The binder covered one face of a helix near the C-terminus of a DDE transposase family protein from Cyanophyceae, along with the loop residues at either end. This surface ran from a glycine and an alanine, across a patch of isoleucines flanked by arginines, to a proline. All structures and outcomes described here were computed, and none was measured in the laboratory.

Target sequence: MSDQSAQNDIRDRGDRSVEQWFICKRDTGICEIIKADNKESIANSVETWGGFASQGEAIAKRIGLIRAGKCQPL

Starting design, a 92-residue minibinder: SEEELEEELEEELEELIEELFRERRRLERYAEEMSVERLERALERFKEIFERAVEVASKMKEIPSKPAKTLEMMAVIIYQFERLVKELKAAQ

The predicted pose of the binder on its target:
Amino acid sequence: MSDQSAQNDIRDRGDRSVEQWFICKRDTGICEIIKADNKESIANSVETWGGFASQGEAIAKRIGLIRAGKCQPL
Amino acid sequence: SEEELEEELEEELEELIEELFRERRRLERYAEEMSVERLERALERFKEIFERAVEVASKMKEIPSKPAKTLEMMAVIIYQFERLVKELKAAQ
């Protein structure tokens, strides 16, 4: 089977801070897409997915989570 | 250029969303007619367009709020029609 490869290396090259996004589940079940620099919001979430390199990737993942019943739609 | 690519993705997303609204009207019509086979086929077409729209969205650096919320609404619509198809089949 495949081992853990360099996929665990999520560090950016260059200035990629604006490109890191997380999905943060609130206790209401609604999932918010939060920039990585908002560390307090990320730390206070019930459950977290990401980092994503773009907002589009985060949005696509949130849609999948809504369809899976893990996030309430807005 | 990078801006041109992002604009092309945004245009494609809007076109796909417009197509989803047109297909939603077809879903609603077939549901009213209780045409289970037509509804099921239309739902599969709707899901195919939706998956393409999500794929396009996943390639964008940023997505305007309105299209993003619309895609979330379409995910709920898929769930609702999937349930309806199951109910109609159980009634046959």
């Amino acid at each position: 089977m495949s081992d853990q490869s360099a996929q665990n290396d999520i560090r950016d090259r260059g200035d990629r801070s604006v490109e890191q996004w997380f999905i943060c589940k609130r206790d209401t079940g609604i999932c918010e897409i939060i920039k990585a620099d908002n560390k307090e919001s990320i730390a206070n979430s019930v459950e977290t997915w990401g980092g994503f390199a773009s907002q589009g990737e985060a949005i696509a993942k949130r849609i999948g989570l809504i369809r899976a019943g893990k996030c309430q739609p807005l | 250029s990078e801006e041109e690519l992002e604009e092309e993705l945004e245009e494609e997303l809007e076109e796909l969303i417009e197509e989803l609204f047109r297909e939603r009207r077809r879903l609603e019509r077939y549901a009213e007619e209780m045409s289970v086979e037509r509804l099921e086929r239309a739902l599969e077409r709707f899901k195919e367009i939706f998956e393409r729209a999500v794929e396009v969205a996943s390639k964008m650096k940023e997505i305007p709020s309105k299209p993003a919320k619309t895609l979330e609404m379409m995910a709920v619509i898929i769930y609702q029609f999937e349930r309806l198809v199951k109910e109609l089949k159980a009634a046959q």

In the starting model, the binder's second helix placed Phe50 against target Ile63 and Arg67, and Val54 against target Ala60 and Ile63. In the following loop, binder Met60, Lys61 and Ile63 formed backbone hydrogen bonds with the target's Ser54–Gly56 segment. From the third helix, binder Ala68, Leu71, Glu72, Ala75 and Val76 met target Ile59, Ile63, Ile66, Arg67 and Pro73, respectively. Each variant was built on the running best and compared with it, and all substitutions were in the binder.

S58A removed the hydroxyl from a second-helix serine that grazed target Ser54, Gly56, Glu57 and Ala60. Predicted binding was weaker. The alanine no longer reached target Ala60, and binder Ala68, Glu72 and Ala75 lost their packing on target Ile59, Ile66 and Arg67, suggesting that the binder had shifted on the surface.

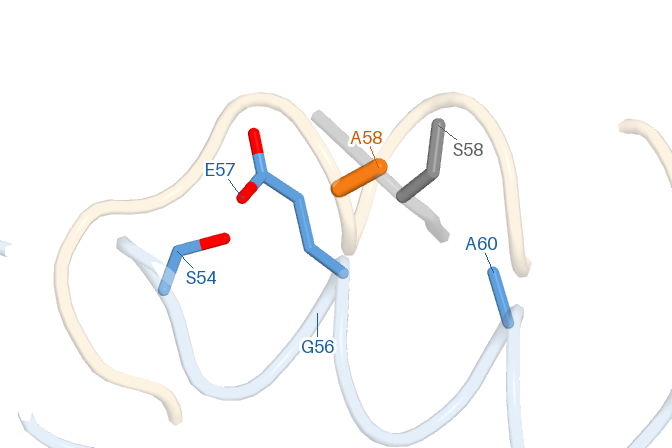
S58A beside target Ser54, Gly56, Glu57 and Ala60, with the old side chain in gray, the new one in orange and target residues in blue. Each close-up shows one of several predicted models, with close polar atoms joined by dashes; only those that persist from model to model count as bonds in the text.

I63R replaced the binder's loop isoleucine, which packed on target Gly56 and Ile59 and hydrogen-bonded through its backbone to Gln55. The substitution was predicted to impair binding severely. The variant could not be placed reliably, probably because a long, charged side chain suited this nonpolar site poorly.

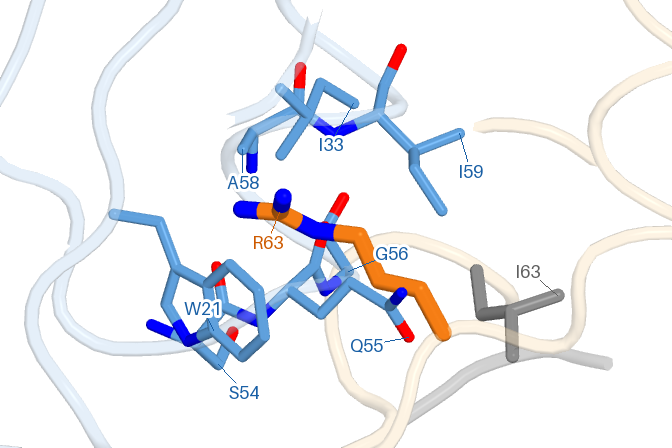
I63R laid onto the earlier design's pose, near target Trp21, Gln55, Gly56 and Ile59.

S58G removed the whole side chain of the serine that brushed target Ser54, Gly56, Glu57 and Ala60. This was predicted to strengthen binding, and the variant became the running best. Glycine kept the same light contacts, while binder Ala75 lost its packing on target Arg67. Having no side chain may have eased a close approach to the target helix, although size alone could not explain why alanine had fared worse than serine.

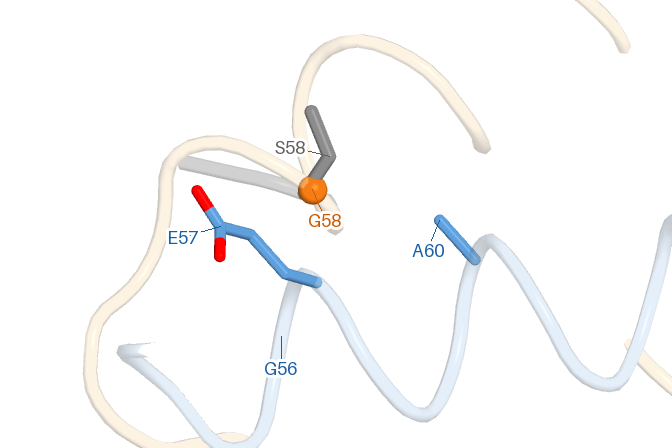
S58G facing target Gly56, Glu57 and Ala60.

E51N/I63E changed a second-helix glutamate that lightly touched target Arg67, along with the loop isoleucine resting on target Gly56 and Ile59. Predicted binding was far weaker, and no dependable pose emerged. A second charged replacement for the isoleucine fitted a need for nonpolar packing there, but this variant did not separate the two substitutions.

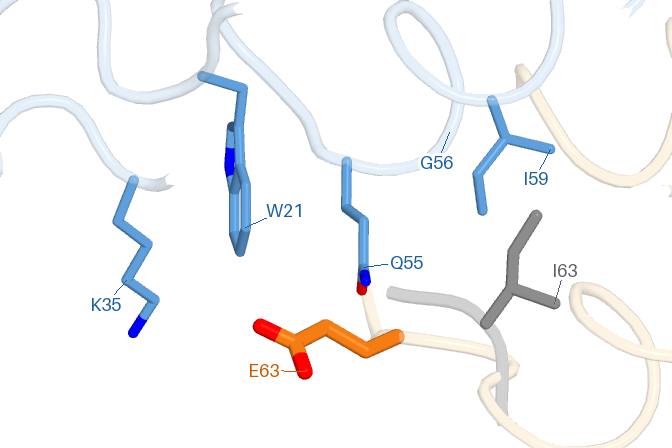
The I63E substitution of E51N/I63E, near target Trp21, Lys35, Gln55, Gly56 and Ile59.

K61L altered a loop lysine whose backbone was hydrogen-bonded to that of target Gln55. It was predicted to destabilize the complex greatly, leaving the binder's position uncertain. Leucine can make the same backbone bond, so the contacts did not explain the loss; an altered loop conformation was one possibility.

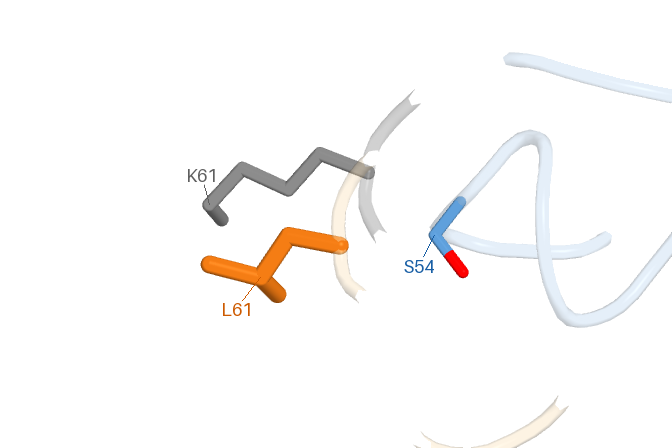
K61L next to target Ser54.

V54M lengthened a second-helix side chain that sat against target Ala60 and Ile63. The prediction was for much weaker binding, with no well-defined arrangement of the two chains. Methionine is also nonpolar, so the likely difficulty was fitting it into a space suited to compact valine.

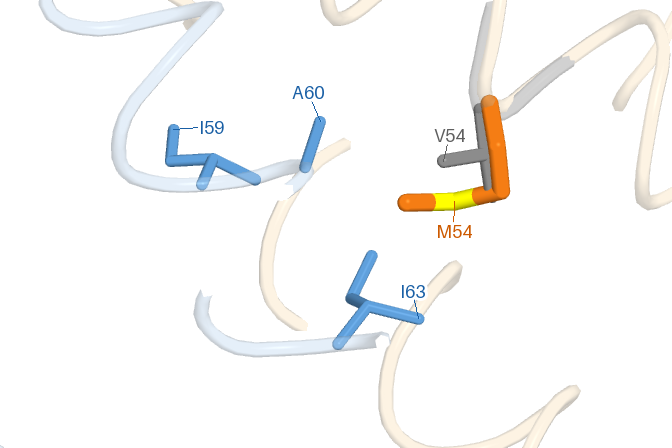
V54M laid onto the earlier design's pose, with target Ile59, Ala60 and Ile63.

V54Y put an aromatic ring in place of the same valine over target Ala60 and Ile63. It was predicted to weaken binding sharply and gave no trustworthy pose. Together with the methionine result, this suggested that the helices met too closely here to admit a larger residue.

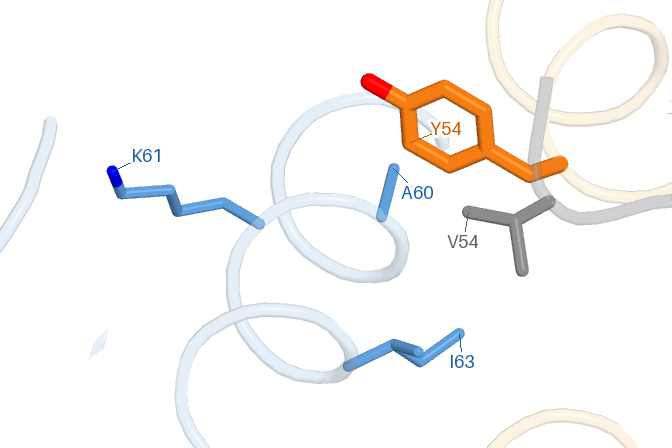
V54Y beside target Ala60, Lys61 and Ile63.

E72A shortened a third-helix glutamate that packed on target Ile66; its salt bridge to target Arg62, present at the start, was not seen in this model of the running best. The complex was predicted to be far less stable, and the binder's placement was unresolved. Alanine was probably too short to cover Ile66.

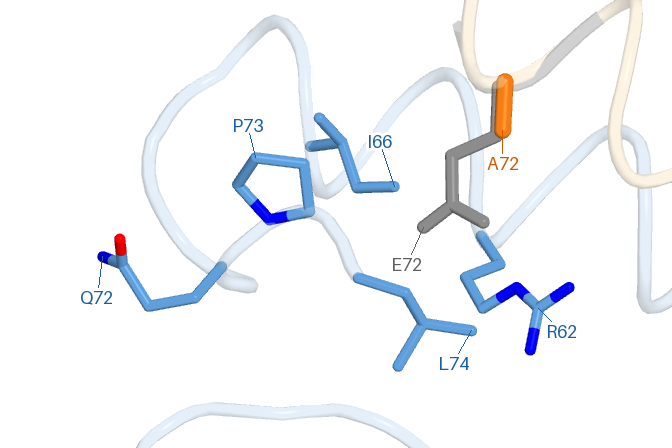
E72A laid onto the earlier design's pose, near target Arg62, Ile66 and Pro73.

A68Y enlarged the third-helix alanine that lay against target Ile59. The substitution was predicted to impair binding heavily. No reliable complex was obtained, plausibly because a ring in space filled by a methyl group would push the helix away from the target.

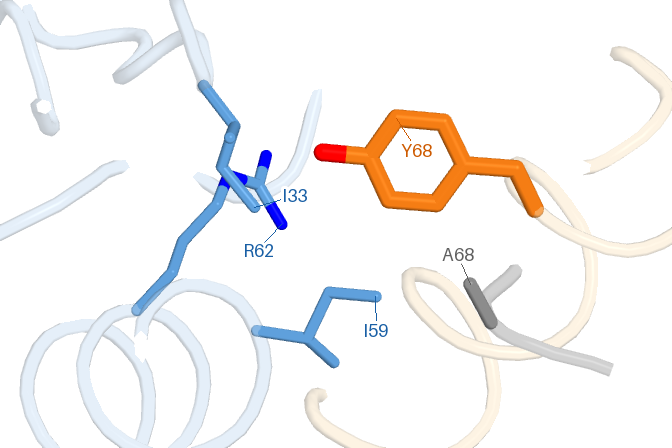
A68Y among target Ile33, Ile59 and Arg62.

E51N, now alone, neutralized the glutamate at the edge of target Arg67. Predicted binding was weaker. Asparagine hydrogen-bonded to the arginine, but apparently did not make up for the lost charge attraction. Because this loss was smaller than that of E51N/I63E, I63E had probably contributed substantially to the earlier result.

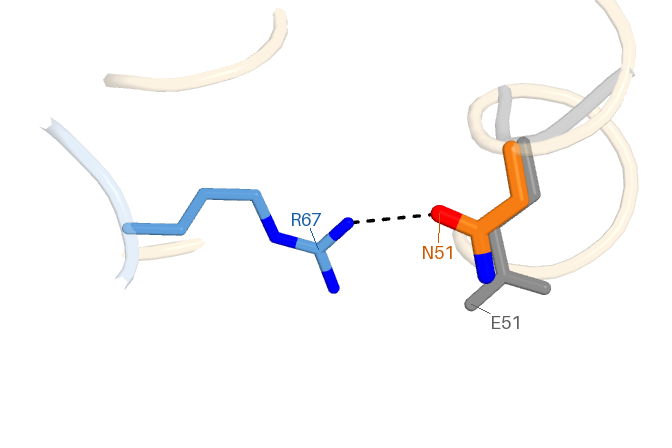
E51N alongside target Arg67.

Y79H replaced a third-helix tyrosine that had no consistent contact with the target. It was predicted to improve binding and was carried forward. Histidine made no consistent contact either, so the gain had no direct explanation at the interface.

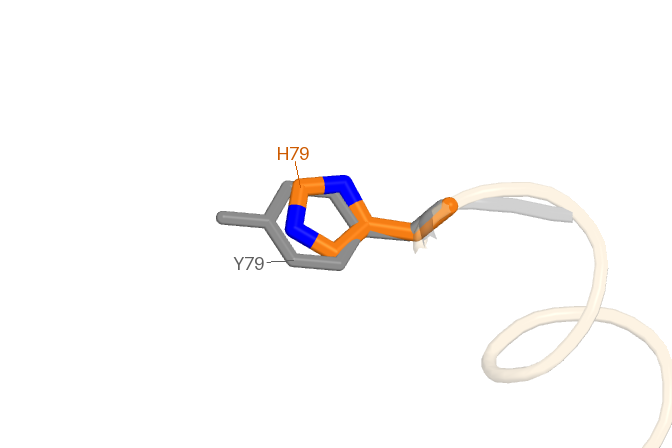
Y79H with the old binder laid onto the new pose and no target residue close enough to be drawn.

E55A/G58A combined the replacement of a second-helix glutamate lacking steady target contact with a methyl group added to the glycine near target Ser54, Gly56, Glu57 and Ala60. The pair was predicted to destabilize the complex. Contacts at both positions were unchanged. The result agreed with alanine's earlier showing at position 58, although an effect of E55A could not be excluded.

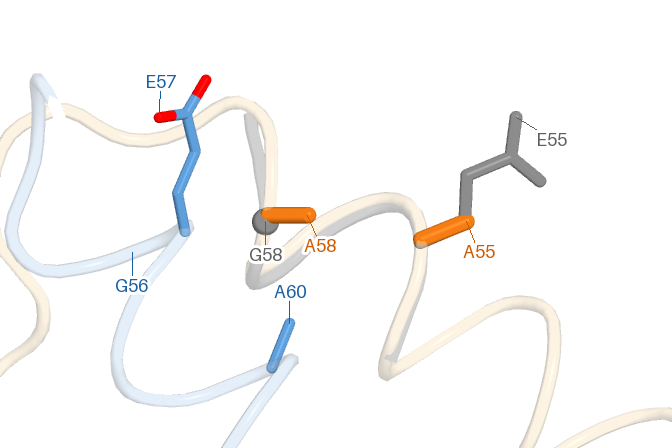
E55A/G58A with target Gly56, Glu57 and Ala60.

E51D shortened the glutamate, which in the current running best formed a salt bridge with target Arg67. Predicted binding was essentially unchanged, and glutamate was retained. Aspartate preserved the salt bridge; given the loss with asparagine, charge appeared to matter more than length here.

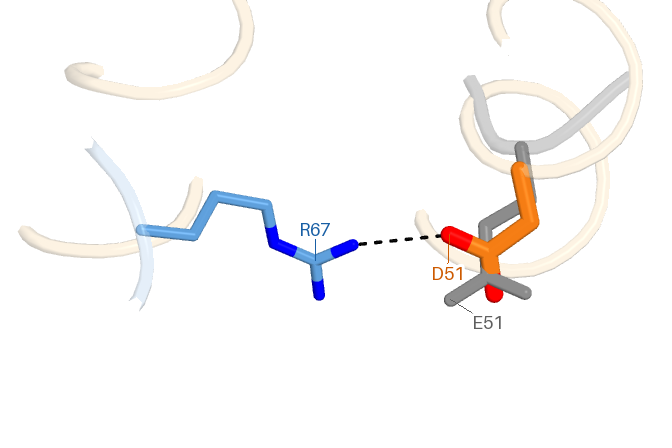
E51D opposite target Arg67.

A57V/E72V changed a second-helix alanine that only skimmed target Gly56, and the glutamate that packed on target Ile66 and was again salt-bridged to Arg62. The combination was predicted to stabilize the complex and became the running best. Val57 packed on target Gly56, Ile59 and Ala60, while Val72 gave up the salt bridge but covered target Ile66 and Pro73. Broader nonpolar contact was the likely benefit, though neither substitution could be credited separately. Position 72 evidently could do without a charge in this combination, consistent with alanine having been too small.

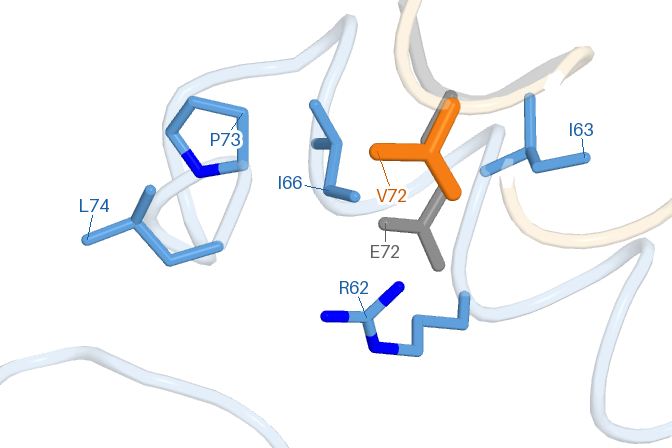
The E72V substitution of A57V/E72V, near target Arg62, Ile63, Ile66 and Pro73.

F50L/I78F exchanged the phenylalanine lying on target Ile63 and Arg67 for leucine and enlarged an isoleucine in marginal contact with target Arg67. Predicted binding fell steeply, and the pose became unreliable. Loss of the flat ring against the arginine, crowding by the new ring, or both could have been responsible.

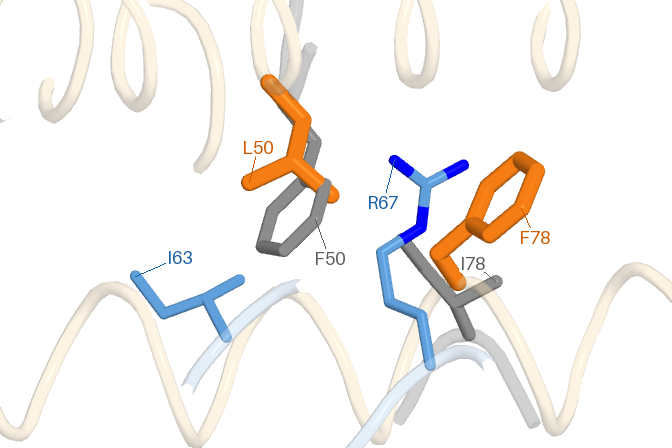
F50L/I78F around target Ile63 and Arg67.

R22E/E51D reversed the charge of a first-helix arginine with no regular target contact and shortened the glutamate paired with target Arg67. It made no appreciable difference to predicted binding and was not kept. Asp51 again held the salt bridge and Glu22 made no steady contact, suggesting that the charge at position 22 mattered little.

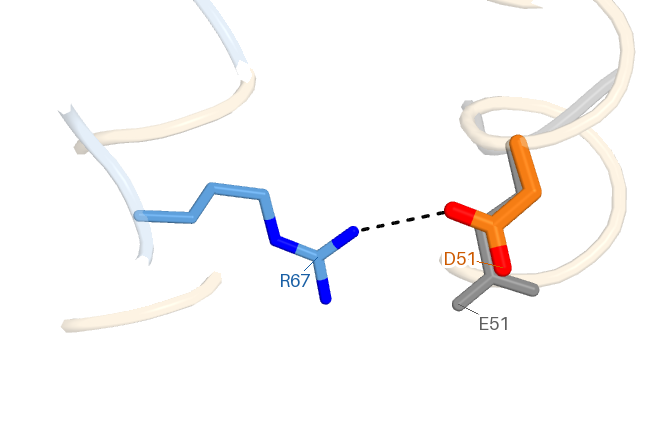
The E51D substitution of R22E/E51D, with target Arg67.

V57F placed a ring where the recently introduced valine packed on target Gly56, Ile59 and Ala60. It was predicted to weaken binding drastically, and the binder found no clear position. The site had accommodated alanine and valine, but was probably too shallow for phenylalanine.

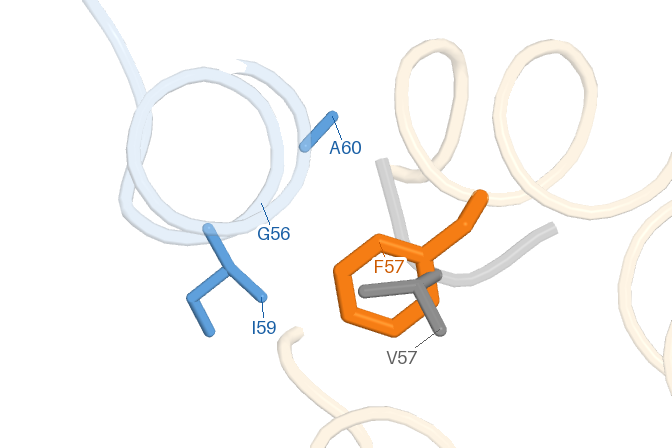
V57F against target Gly56, Ile59 and Ala60.

E62W/L71I replaced a loop glutamate that grazed target Gln55 and the third-helix leucine that packed on target Ile63. Predicted binding was much weaker, with no credible pose. The bulky tryptophan may have disturbed the loop, or isoleucine's branch near the backbone may have spoiled the fit against the target; their effects were not separated.

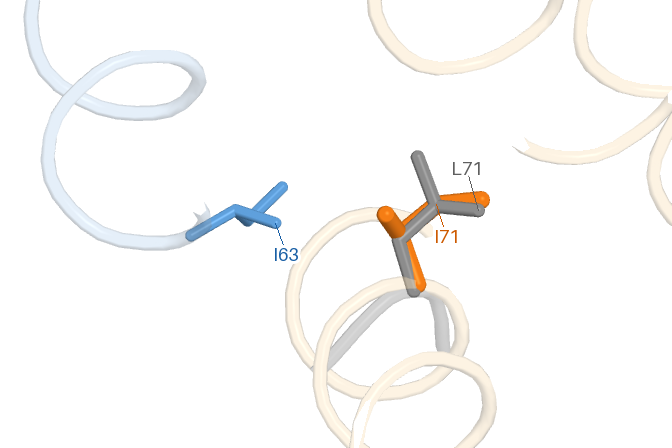
The L71I substitution of E62W/L71I, beside target Ile63.

E62F made an aromatic substitution at the same loop glutamate bordering target Gln55. It was predicted to impair binding. Phenylalanine also only brushed Gln55, so it seemingly gave up a well-solvated charge without gaining useful packing.

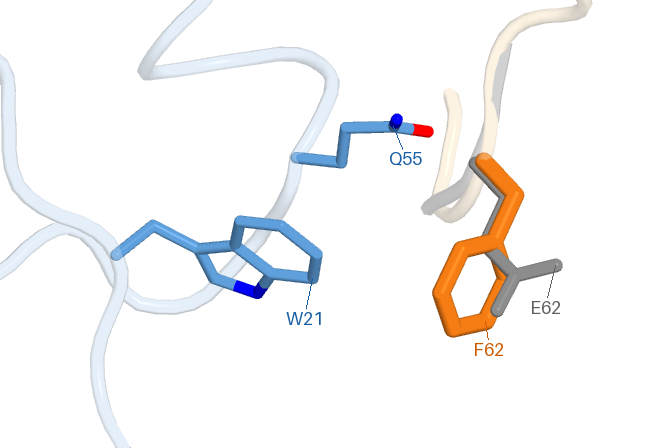
E62F near target Trp21 and Gln55.

The best design overall was the A57V/E72V variant, which carried A57V/S58G/E72V/Y79H relative to the start. Its predicted binding was far stronger than that of the starting design, and its interface was modelled with confidence.

Final sequence: SEEELEEELEEELEELIEELFRERRRLERYAEEMSVERLERALERFKEIFERAVEVVGKMKEIPSKPAKTLVMMAVIIHQFERLVKELKAAQ

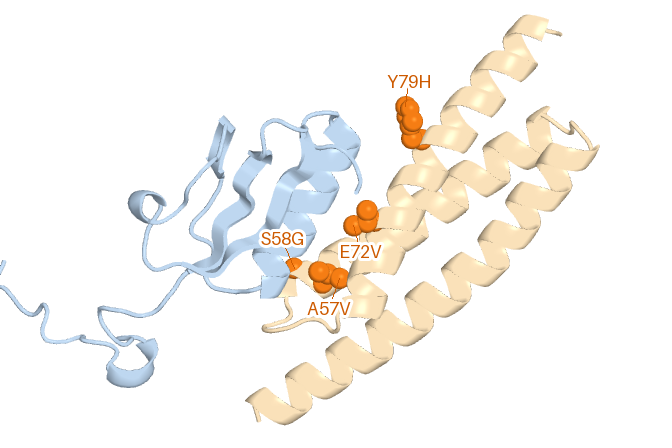
The whole final complex, with the target in pale blue, the binder in pale orange and side chains that differ from the start as orange spheres.

For this target, the predictions favored closely fitted nonpolar side chains along the helix. Binder Phe50, Val54 and Leu71 surrounded target Ile63; binder Val57, Ile63 and Ala68 met target Ile59; and binder Val72 and Val76 covered the end formed by target Ile66 and Pro73. Compact residues suited positions 54, 57 and 68, position 72 appeared to need more than alanine, and glycine did best at 58. Phe50 and Leu71 were changed only in paired substitutions, so the case for keeping them was less direct.

At the edges, the predictions favored an acidic residue of either length at binder position 51, opposite target Arg67, and an unaltered 60–63 loop sequence, with its backbone bonded to target Gln55 and Gly56. Histidine was preferred to tyrosine at 79 for reasons the contacts did not reveal. Binder Lys47 remained close to the like-charged target Arg67, but was never varied. The changes to avoid, according to the predictions, were bulky residues at binder positions 54, 57 and 68, alanine at 58 or 72, a charge at 63, leucine at 61, an aromatic ring at 62 and loss of the negative charge at 51.